# Designing a minibinder against an ankyrin repeat protein

The target is an ankyrin repeat domain-containing protein from Alphaproteobacteria, possibly just one domain of it.

Target sequence: MSENKSPTAEIWEAISRGDIDQTRYLFSRYPDMINSFIPFGGGTFLHLAASRQGPDLIEAMIEIGFEVNKAGRVAGDTALVSASSYGNYAVARYLLDHGAKMDVEAPERNPLFAAIIGSSPDIVRMLLQEGVDSNVHYTGESMKGMDAIAFALERGEREIATIIAEWISDGDLDKIENLIEQGMKAAQMSNSAN

Starting binder: MEFFVSFIDFRRVLRKNDDLYFELYDVIKELSDDDDDDDDEDELQEKMDKITKIIIEKANGDPDKIEKIAKDILKKLKKLR

The predicted pose of the binder on its target:
């Protein structure tokens, strides 16, 4: 079976193997699929590549015509969010160097929150060094006012919470301790709302 | 649970099981109107979005349920074709 694979499946497999030559060939054959949304979750094939592959494939796909900042259909997230949520440091670095925007208007578009989900201290440090706003709160029922420190603590990512607290406090140990204490209270109140 | 967290969990779980992912895709595409053209691509995407949201809602913040719920939906969809 499956010599009758859909174009989606053929491209998916080429990207998943990191096969740059086959990927170029398939998009030359199916040019309408450049920047088109993949099934479920509403990203593009660049989002998929950002989750699984290295900068060489990302570079090839941008040369083909993929938009670095193309927003996913469902969440509005970009390939940088995908790389961050999967812990793909090399691709996150590459995307930031090549025009990726750090959109913090919603948590689902925020690469810092994505890096926390990906359990990626190295990406967190990189995003902070690149100037991501580390003080954003998201009000509303789902986030309940949590900032990045509280969110990291709620997810059990104490190392990441400490990295962010050190960054905000410029290394001041008393301020770090206070921010962690406040974040733990916020994380506990989020859980107790159940 | 936050939709953003549940959505990321959905992608991480479903994309680890390519067979399930493409079985769902293939069945949903098969159940779509057979006179497919460029106009029908938006309709297929809407069906995918609906099923994504159903799986996320039914999982209710528990990523361990996502694969089972997706399999249950696949079974139901196969009965319709």
């Amino acid at each position: 079976m499956s010599e009758n694979k859909s174009p989606t499946a053929e491209i998916w497999e080429a990207i998943s193997r990191g096969d740059i030559d086959q990927t170029r060939y398939l998009f030359s054959r199916y040019p309408d699929m450049i920047n088109s949304f993949i099934p479920f979750g509403g990203g593009t094939f660049l989002h998929l590549a950002a989750s699984r592959q290295g900068p060489d494939l990302i570079e090839a796909m941008i040369e083909i015509g993929f938009e670095v900042n193309k927003a996913g259909r469902v969440a509005g997230d970009t390939a940088l969010v995908s790389a961050s949520s999967y812990g793909n440091y090399a691709v996150a670095r590459y995307l930031l160097d090549h025009g990726a925007k750090m959109d913090v208007e919603a948590p689902e578009r925020n690469p810092l929150f994505a890096a926390i989900i990906g359990s990626s201290p190295d990406i967190v440090r990189m995003l902070l060094q690149e100037g991501v706003d580390s003080n954003v709160h998201y009000t509303g029922e789902s986030m309940k006012g949590m900032d990045a420190i509280a969110f990291a603590l709620e997810r059990g990512e104490r190392e990441i919470a400490t990295i962010i607290a050190e960054w905000i406090s410029d290394g001041d140990l008393d301020k770090i301790e206070n921010l962690i204490e406040q974040g733990m209270k916020a994380a506990q109140m989020s859980n107790s709302a159940n | 649970m936050e939709f953003f967290v549940s959505f990321i969990d959905f992608r991480r779980v479903l994309r680890k099981n390519d067979d399930l992912y493409f079985e769902l895709y293939d069945v949903i595409k098969e159940l779509s109107d057979d006179d497919d053209d460029d106009d029908d691509e938006d309709e297929l995407q809407e069906k995918m979005d609906k099923i994504t949201k159903i799986i996320i809602e039914k999982a209710n913040g528990d990523p361990d349920k996502i694969e089972k719920i997706a399999k249950d939906i696949l079974k139901k969809l196969k009965k319709l074709r």

All structures and outcomes here are computed predictions, and none has been tested experimentally.

## V5F and I28Y

Binder V5, in helix 1, touches target F151, and I28, in helix 2, touches target F40. Do aromatics suit these sites?

The mutant is inferior by the score. F5 additionally reaches target P107, F113 and M143, but Y28 has no steady contact, perhaps being too bulky beside target F40.

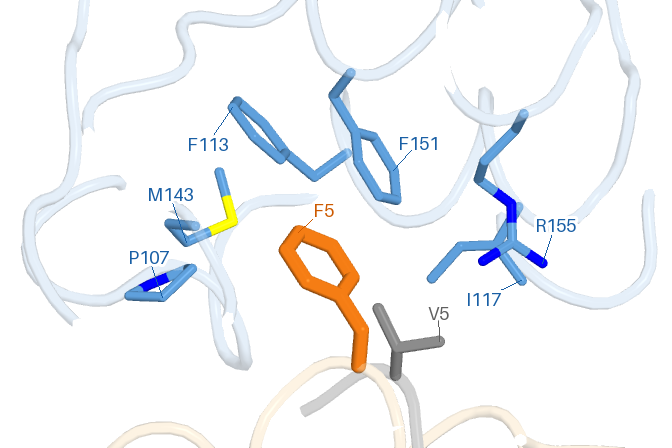
V5F near target P107, F113, M143 and F151, with the old side chain gray, the new orange and target residues blue. These views use one predicted model apiece and draw its polar contacts as dashes; some don't hold up in repeat predictions, and the text doesn't count them.

## F3N, F4L, F10Q and F22A

Binder F3 grazes target V74, F4 meets target P107, E108, F113 and I117, F10 meets target F40, and F22 meets target T8, A9 and W12. What follows from replacing all four rings?

By the score, the result is far inferior. No reliable binding pose is predicted, probably because so much nonpolar surface disappears together.

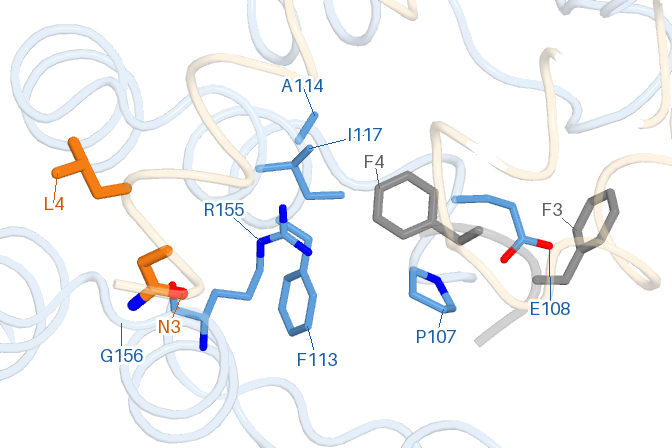
F4L and F3N, overlaid on the earlier pose, near target P107, E108 and F113.

## F10W, F22L, Y25F and E46D

Binder F10 lies against target F40, F22 against target T8, A9 and W12, and Y25 against target P39 and F40; E46 brushes target R73. How do conservative substitutions fare?

They prove inferior by the score. W10 hydrogen-bonds to the target F40 backbone and D46 pairs with target R73. However, binder L14 and F25 both lose target F40, which may outweigh those gains.

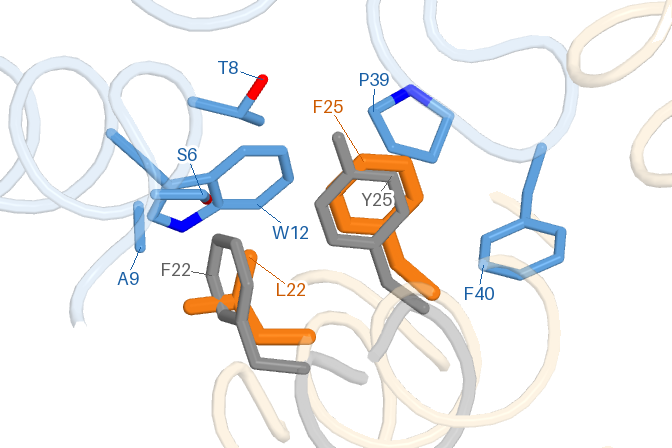
Y25F and F22L near target T8, W12, P39 and F40.

## F10Y and R12K

Binder F10 rests on target F40, while R12 touches target Y86 and hydrogen-bonds to the target S85 backbone. What do tyrosine and lysine change?

Superior by the score, this mutant replaces the starting design as the incumbent. Y10 keeps its packing and adds a hydrogen bond to the target F40 backbone; K12 keeps arginine's contacts and also packs against target S85. Either addition could help.

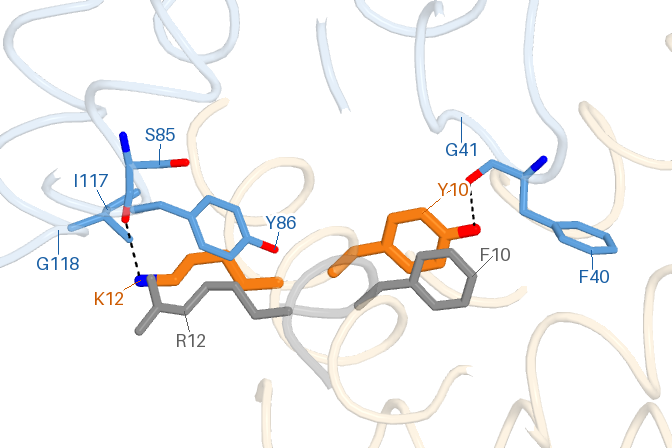
R12K and F10Y near target F40, S85 and Y86.

## I8F and F22M

Binder I8 sits among target V81, E108, A114 and I117, and F22 covers target T8, A9 and W12. Can a ring and a flexible chain take their places?

The mutant is inferior to the incumbent by the score. M22 keeps its partners, but F8 trades target E108 and A114 for S85, suggesting that a flat ring fits this hollow less well.

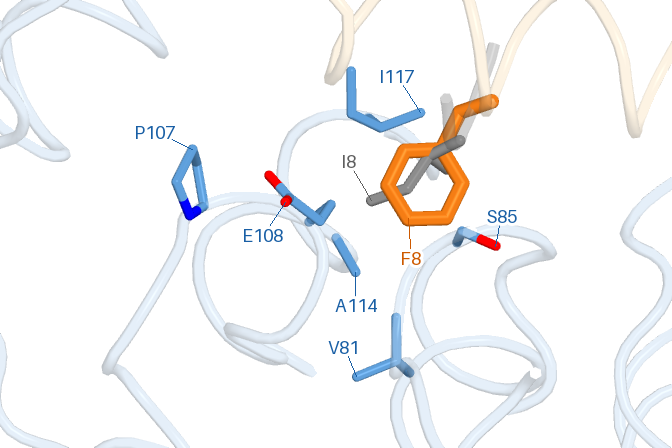
I8F near target V81, S85, A114 and I117.

## F4Y, R15H, M48Y and I51W

Binder F4 now touches target P107 and M143, and R15 contacts target G42, L48, S51 and R52. In helix 3, M48 and I51 meet target F40, M48 also touching target P39. What do four new rings do?

The score is about level, so the incumbent stays. Y4 shifts to target S142, M146 and S190, H15 gains target W12 and F40 but loses L48 and S51, and W51 loses steady contact. These changes may cancel.

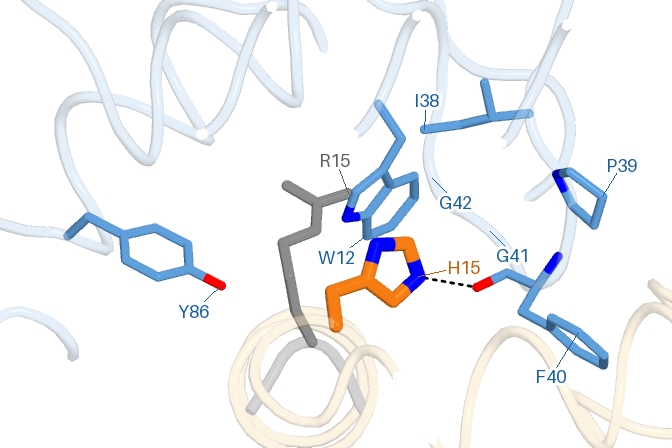
R15H near target W12, F40 and G42.

## D9P and L14A

Binder D9 forms a salt bridge with target R155, and L14 leans on target F40. How does helix 1 respond to proline and alanine?

This pair is far inferior by the score, and its placement becomes uncertain. Proline probably disrupts the helix, while alanine offers little packing surface.

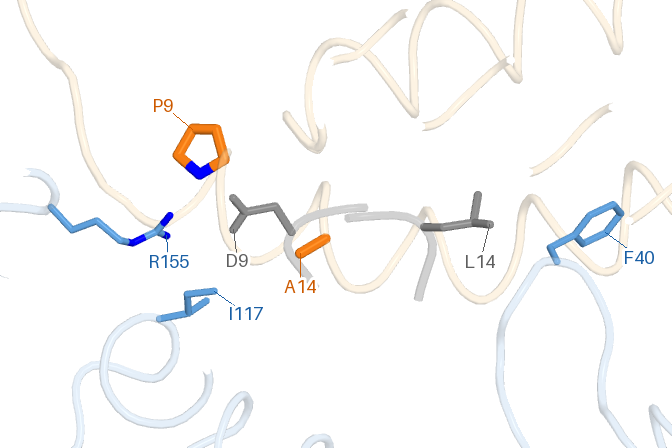
L14A and D9P, overlaid on the earlier pose, near target F40 and R155.

## F4I and T52Q

Binder F4 contacts target P107 and M143, and T52, in helix 3, contacts target F40. Do isoleucine and glutamine fit?

By the score, the mutant is greatly inferior. I4 touches only target P107, Q52 hydrogen-bonds to the target G41 backbone, and binder Y10 and R15 lose backbone hydrogen bonds to the target. The longer glutamine may displace the binder from this loop.

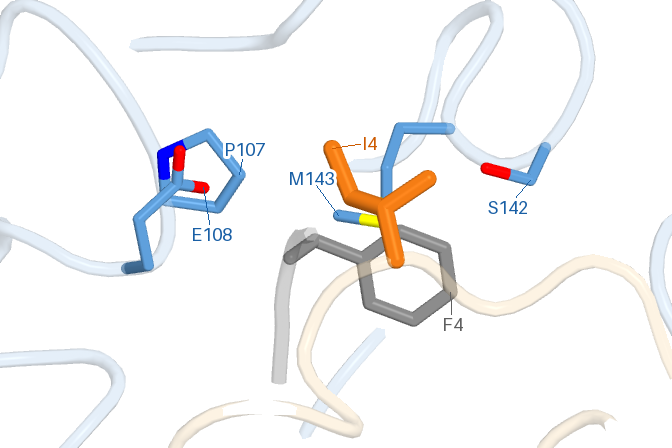
F4I near target P107 and M143, with the old binder overlaid on the new pose.

## E2P and F4I

Binder E2, in the opening loop, touches target G140, and F4 touches target P107 and M143. How does isoleucine fare alongside proline?

The combination is superior by the score and becomes the incumbent. P2 meets target S142 and M143, while I4 nestles among target P107, E108, F113 and I117, a largely nonpolar patch. This points toward T52Q as the previous mutant's problem.

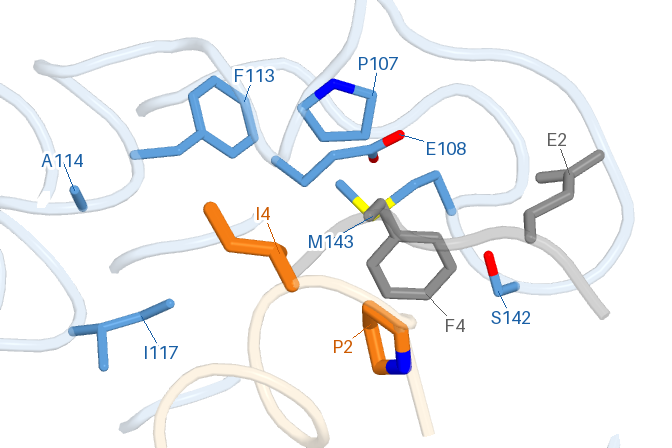
F4I and E2P near target P107, F113, I117 and M143.

## F22L and T52S

Binder F22 covers target T8, A9 and W12. T52 now touches target F40 and V74 and hydrogen-bonds to the F40 backbone. What happens when both shrink?

The smaller pair is inferior by the score. L22 loses target T8, and S52 keeps the hydrogen bond but loses target V74, suggesting that threonine's methyl group supplies useful packing.

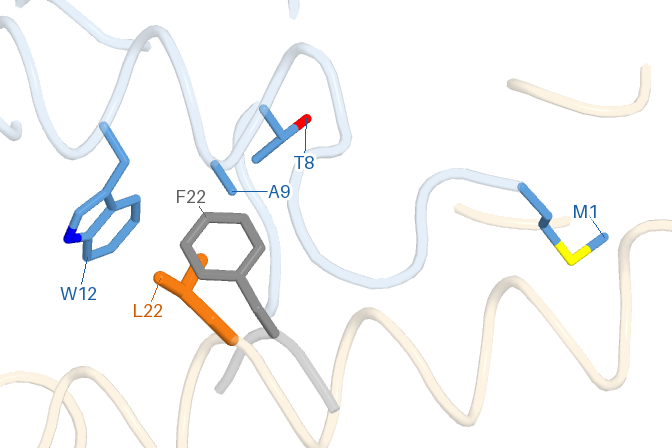
F22L near target T8, A9 and W12.

## R11A, L24V, E41I and T52N

Binder R11 pairs with target D77, touches target G42, and hydrogen-bonds to target S82 and the G41 backbone. Binder L24 and T52 meet target F40, and E41 skims target S36. What does replacing them do?

The score marks this mutant as far inferior, and no dependable pose emerges. Losing arginine's polar network is a plausible cause, though four simultaneous substitutions leave that open.

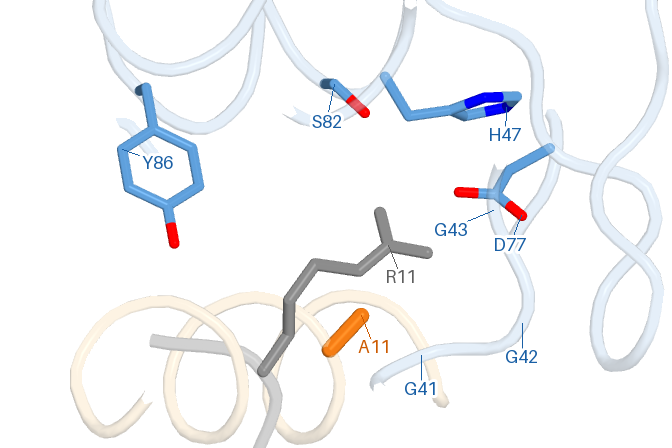
R11A near target G41, D77 and S82.

## Y10E and Y21L

Binder Y10 and Y21 both pack against target F40 and hydrogen-bond to its loop's backbone; Y21 also touches target W12 and P39. Can glutamate and leucine stand in?

They are inferior by the score. E10 has no steady partner and L21 retains only target F40. Tyrosine probably suits this loop by offering both a ring and a hydroxyl.

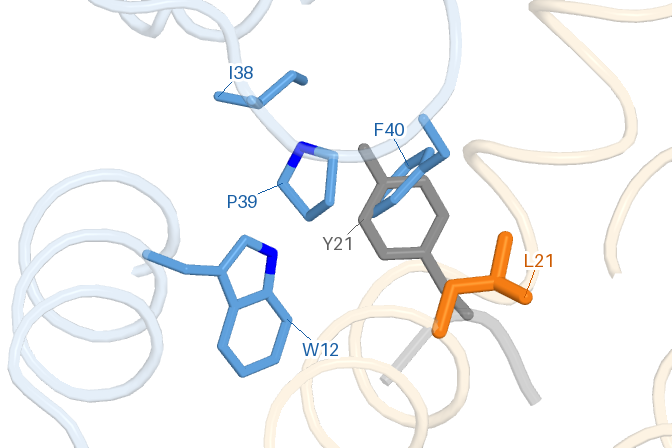
Y21L near target W12, P39 and F40.

## P2E and Q45L

Binder P2 touches target S142 and M143; Q45 touches target F37 and R73 and hydrogen-bonds to the F37 backbone. What do glutamate and leucine bring here?

By the score, little changes, and the incumbent remains. E2 only grazes target S142, while L45 exchanges the hydrogen bond for contact with target P39. Both positions seem tolerant.

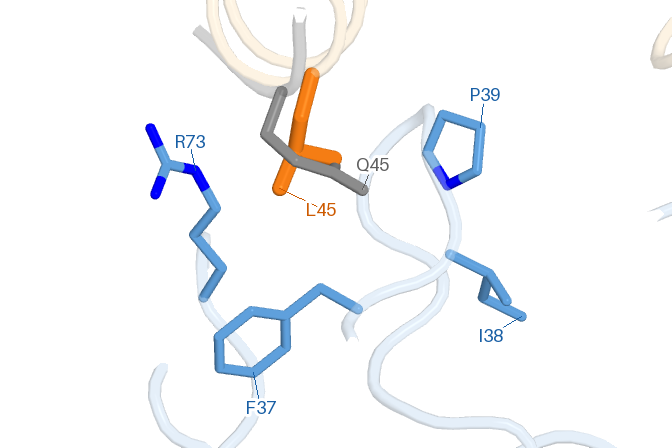
Q45L near target F37, P39 and R73.

## L14H and E41K

Binder L14 rests on target F40, and E41 brushes target S36. How do histidine and a charge reversal compare?

The mutant comes out inferior by the score. H14 gains target W12 and a hydrogen bond to the P39 backbone, while K41 finds no steady partner. Binder Y10 and Y21 lose some packing, so histidine may disturb its neighbors.

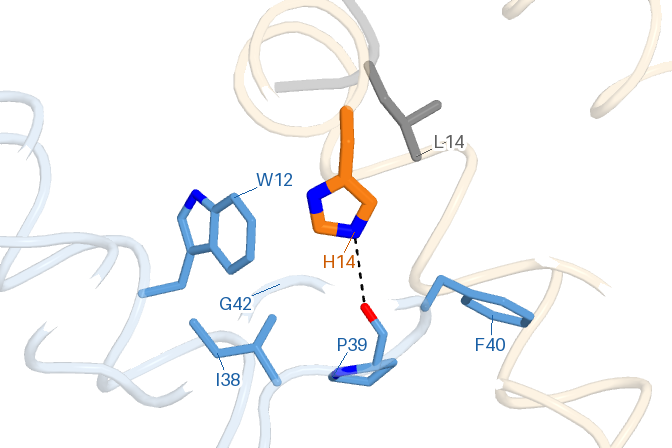
L14H near target W12, P39 and F40.

## R15F, K16E, D18Q and F22L

Binder R15 contacts target W12, G42, L48 and R52, while K16 has no steady partner. D18 bonds to target W12 and R52, and F22 covers target T8, A9 and W12. What does reworking the junction of helices 1 and 2 do?

The mutant is superior by the score, and all four substitutions enter the incumbent. F15 settles among target G42, H47, L48, S51 and Y86, and E16 takes over the salt bridge to target R52. Q18 touches target W12 and hydrogen-bonds to the A9 backbone; L22 keeps phenylalanine's partners. Aromatic packing and matched charges plausibly contribute, but no substitution is isolated.

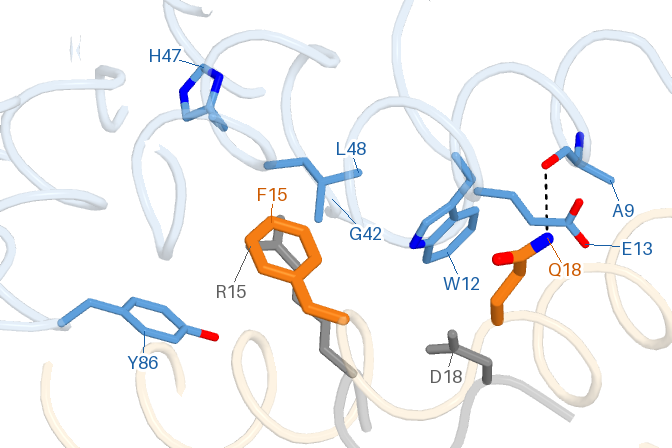
R15F and D18Q near target A9, W12, H47, L48 and Y86.

## D40T and M48Q

Binder D40 has no steady target contact, and M48 lies on target P39 and F40. How do neutral polar residues fare?

The mutant roughly ties by the score and is not kept. T40 remains unengaged, while Q48 preserves the packing and hydrogen-bonds to the target F40 backbone, perhaps only repaying the cost of burying an amide.

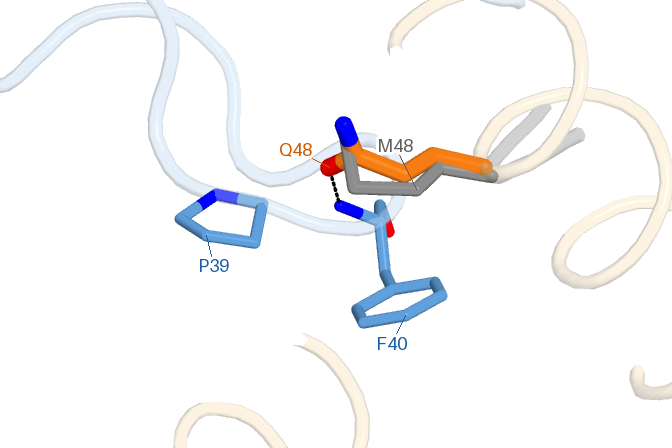
M48Q near target P39 and F40.

## I4Y, L14W, Q18M and L24W

Binder I4 occupies the patch around target F113 and I117. L14 touches target W12 and F40, Q18 target A9 and W12, and L24 target F40. What does added bulk do?

It gives a far inferior design by the score. Y4 loses target F113 and I117, W14 loses target W12, M18 forfeits the hydrogen bond, and W24 gains nothing. Crowding is a likely explanation.

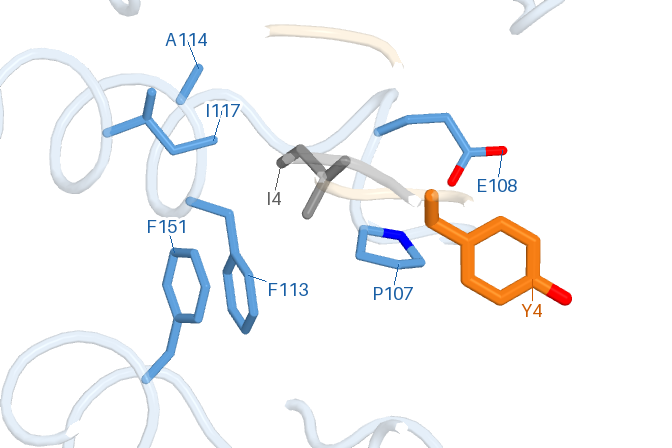
I4Y near target P107, E108, F113 and I117.

## L14M and D42E

Binder L14 touches target W12 and F40, while D42 has no steady partner. Does longer reach matter?

The score stays about even, leaving the incumbent in place. M14 adds target G42, and E42 forms a salt bridge with target R73. Binder Q45 loses its hydrogen bond to that arginine, possibly offsetting the gain.

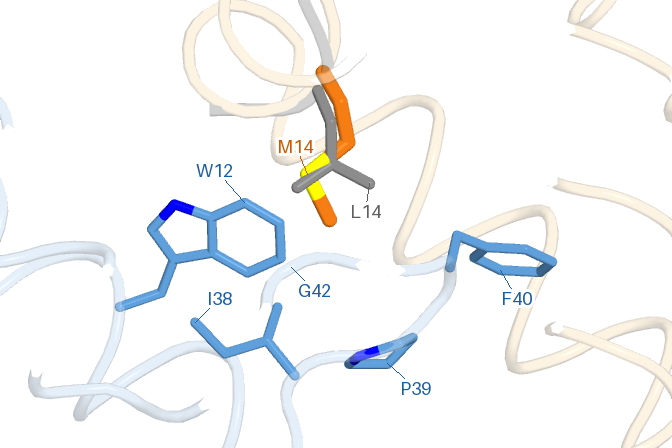
L14M near target W12, F40 and G42.

## The resulting design

The best design carries E2P, F4I, F10Y, R12K, R15F, K16E, D18Q and F22L. It is far superior to the start by the score, with a confidently predicted interface.

Final binder: MPFIVSFIDYRKVLFENQDLYLELYDVIKELSDDDDDDDDEDELQEKMDKITKIIIEKANGDPDKIEKIAKDILKKLKKLR

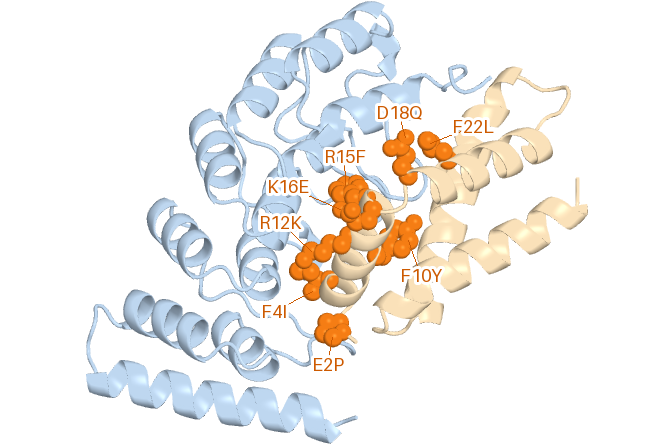
The whole final complex, with the target pale blue, the binder pale orange and side chains changed from the start as orange spheres.

## What this target wants

The predictions favor surrounding target F40 with nonpolar surface from binder positions 10, 14, 21, 24, 28, 48, 51 and 52. Tyrosine at 10 and threonine at 52 also hydrogen-bond to its backbone, and leucine or methionine suits 14.

Along binder helix 1, they favor isoleucines at 4 and 8 against the target I117 patch, and phenylalanine at 15 beside target L48 and Y86. Binder R11, E16 and D49 complement target D77, R52 and R73, respectively, while Q18 and L22 cover target W12.

Since substitutions came in groups, the cautions are tentative: avoid proline within helix 1, removing R11, replacing T52, stripping several aromatics at once, or crowding the nonpolar sites with larger rings.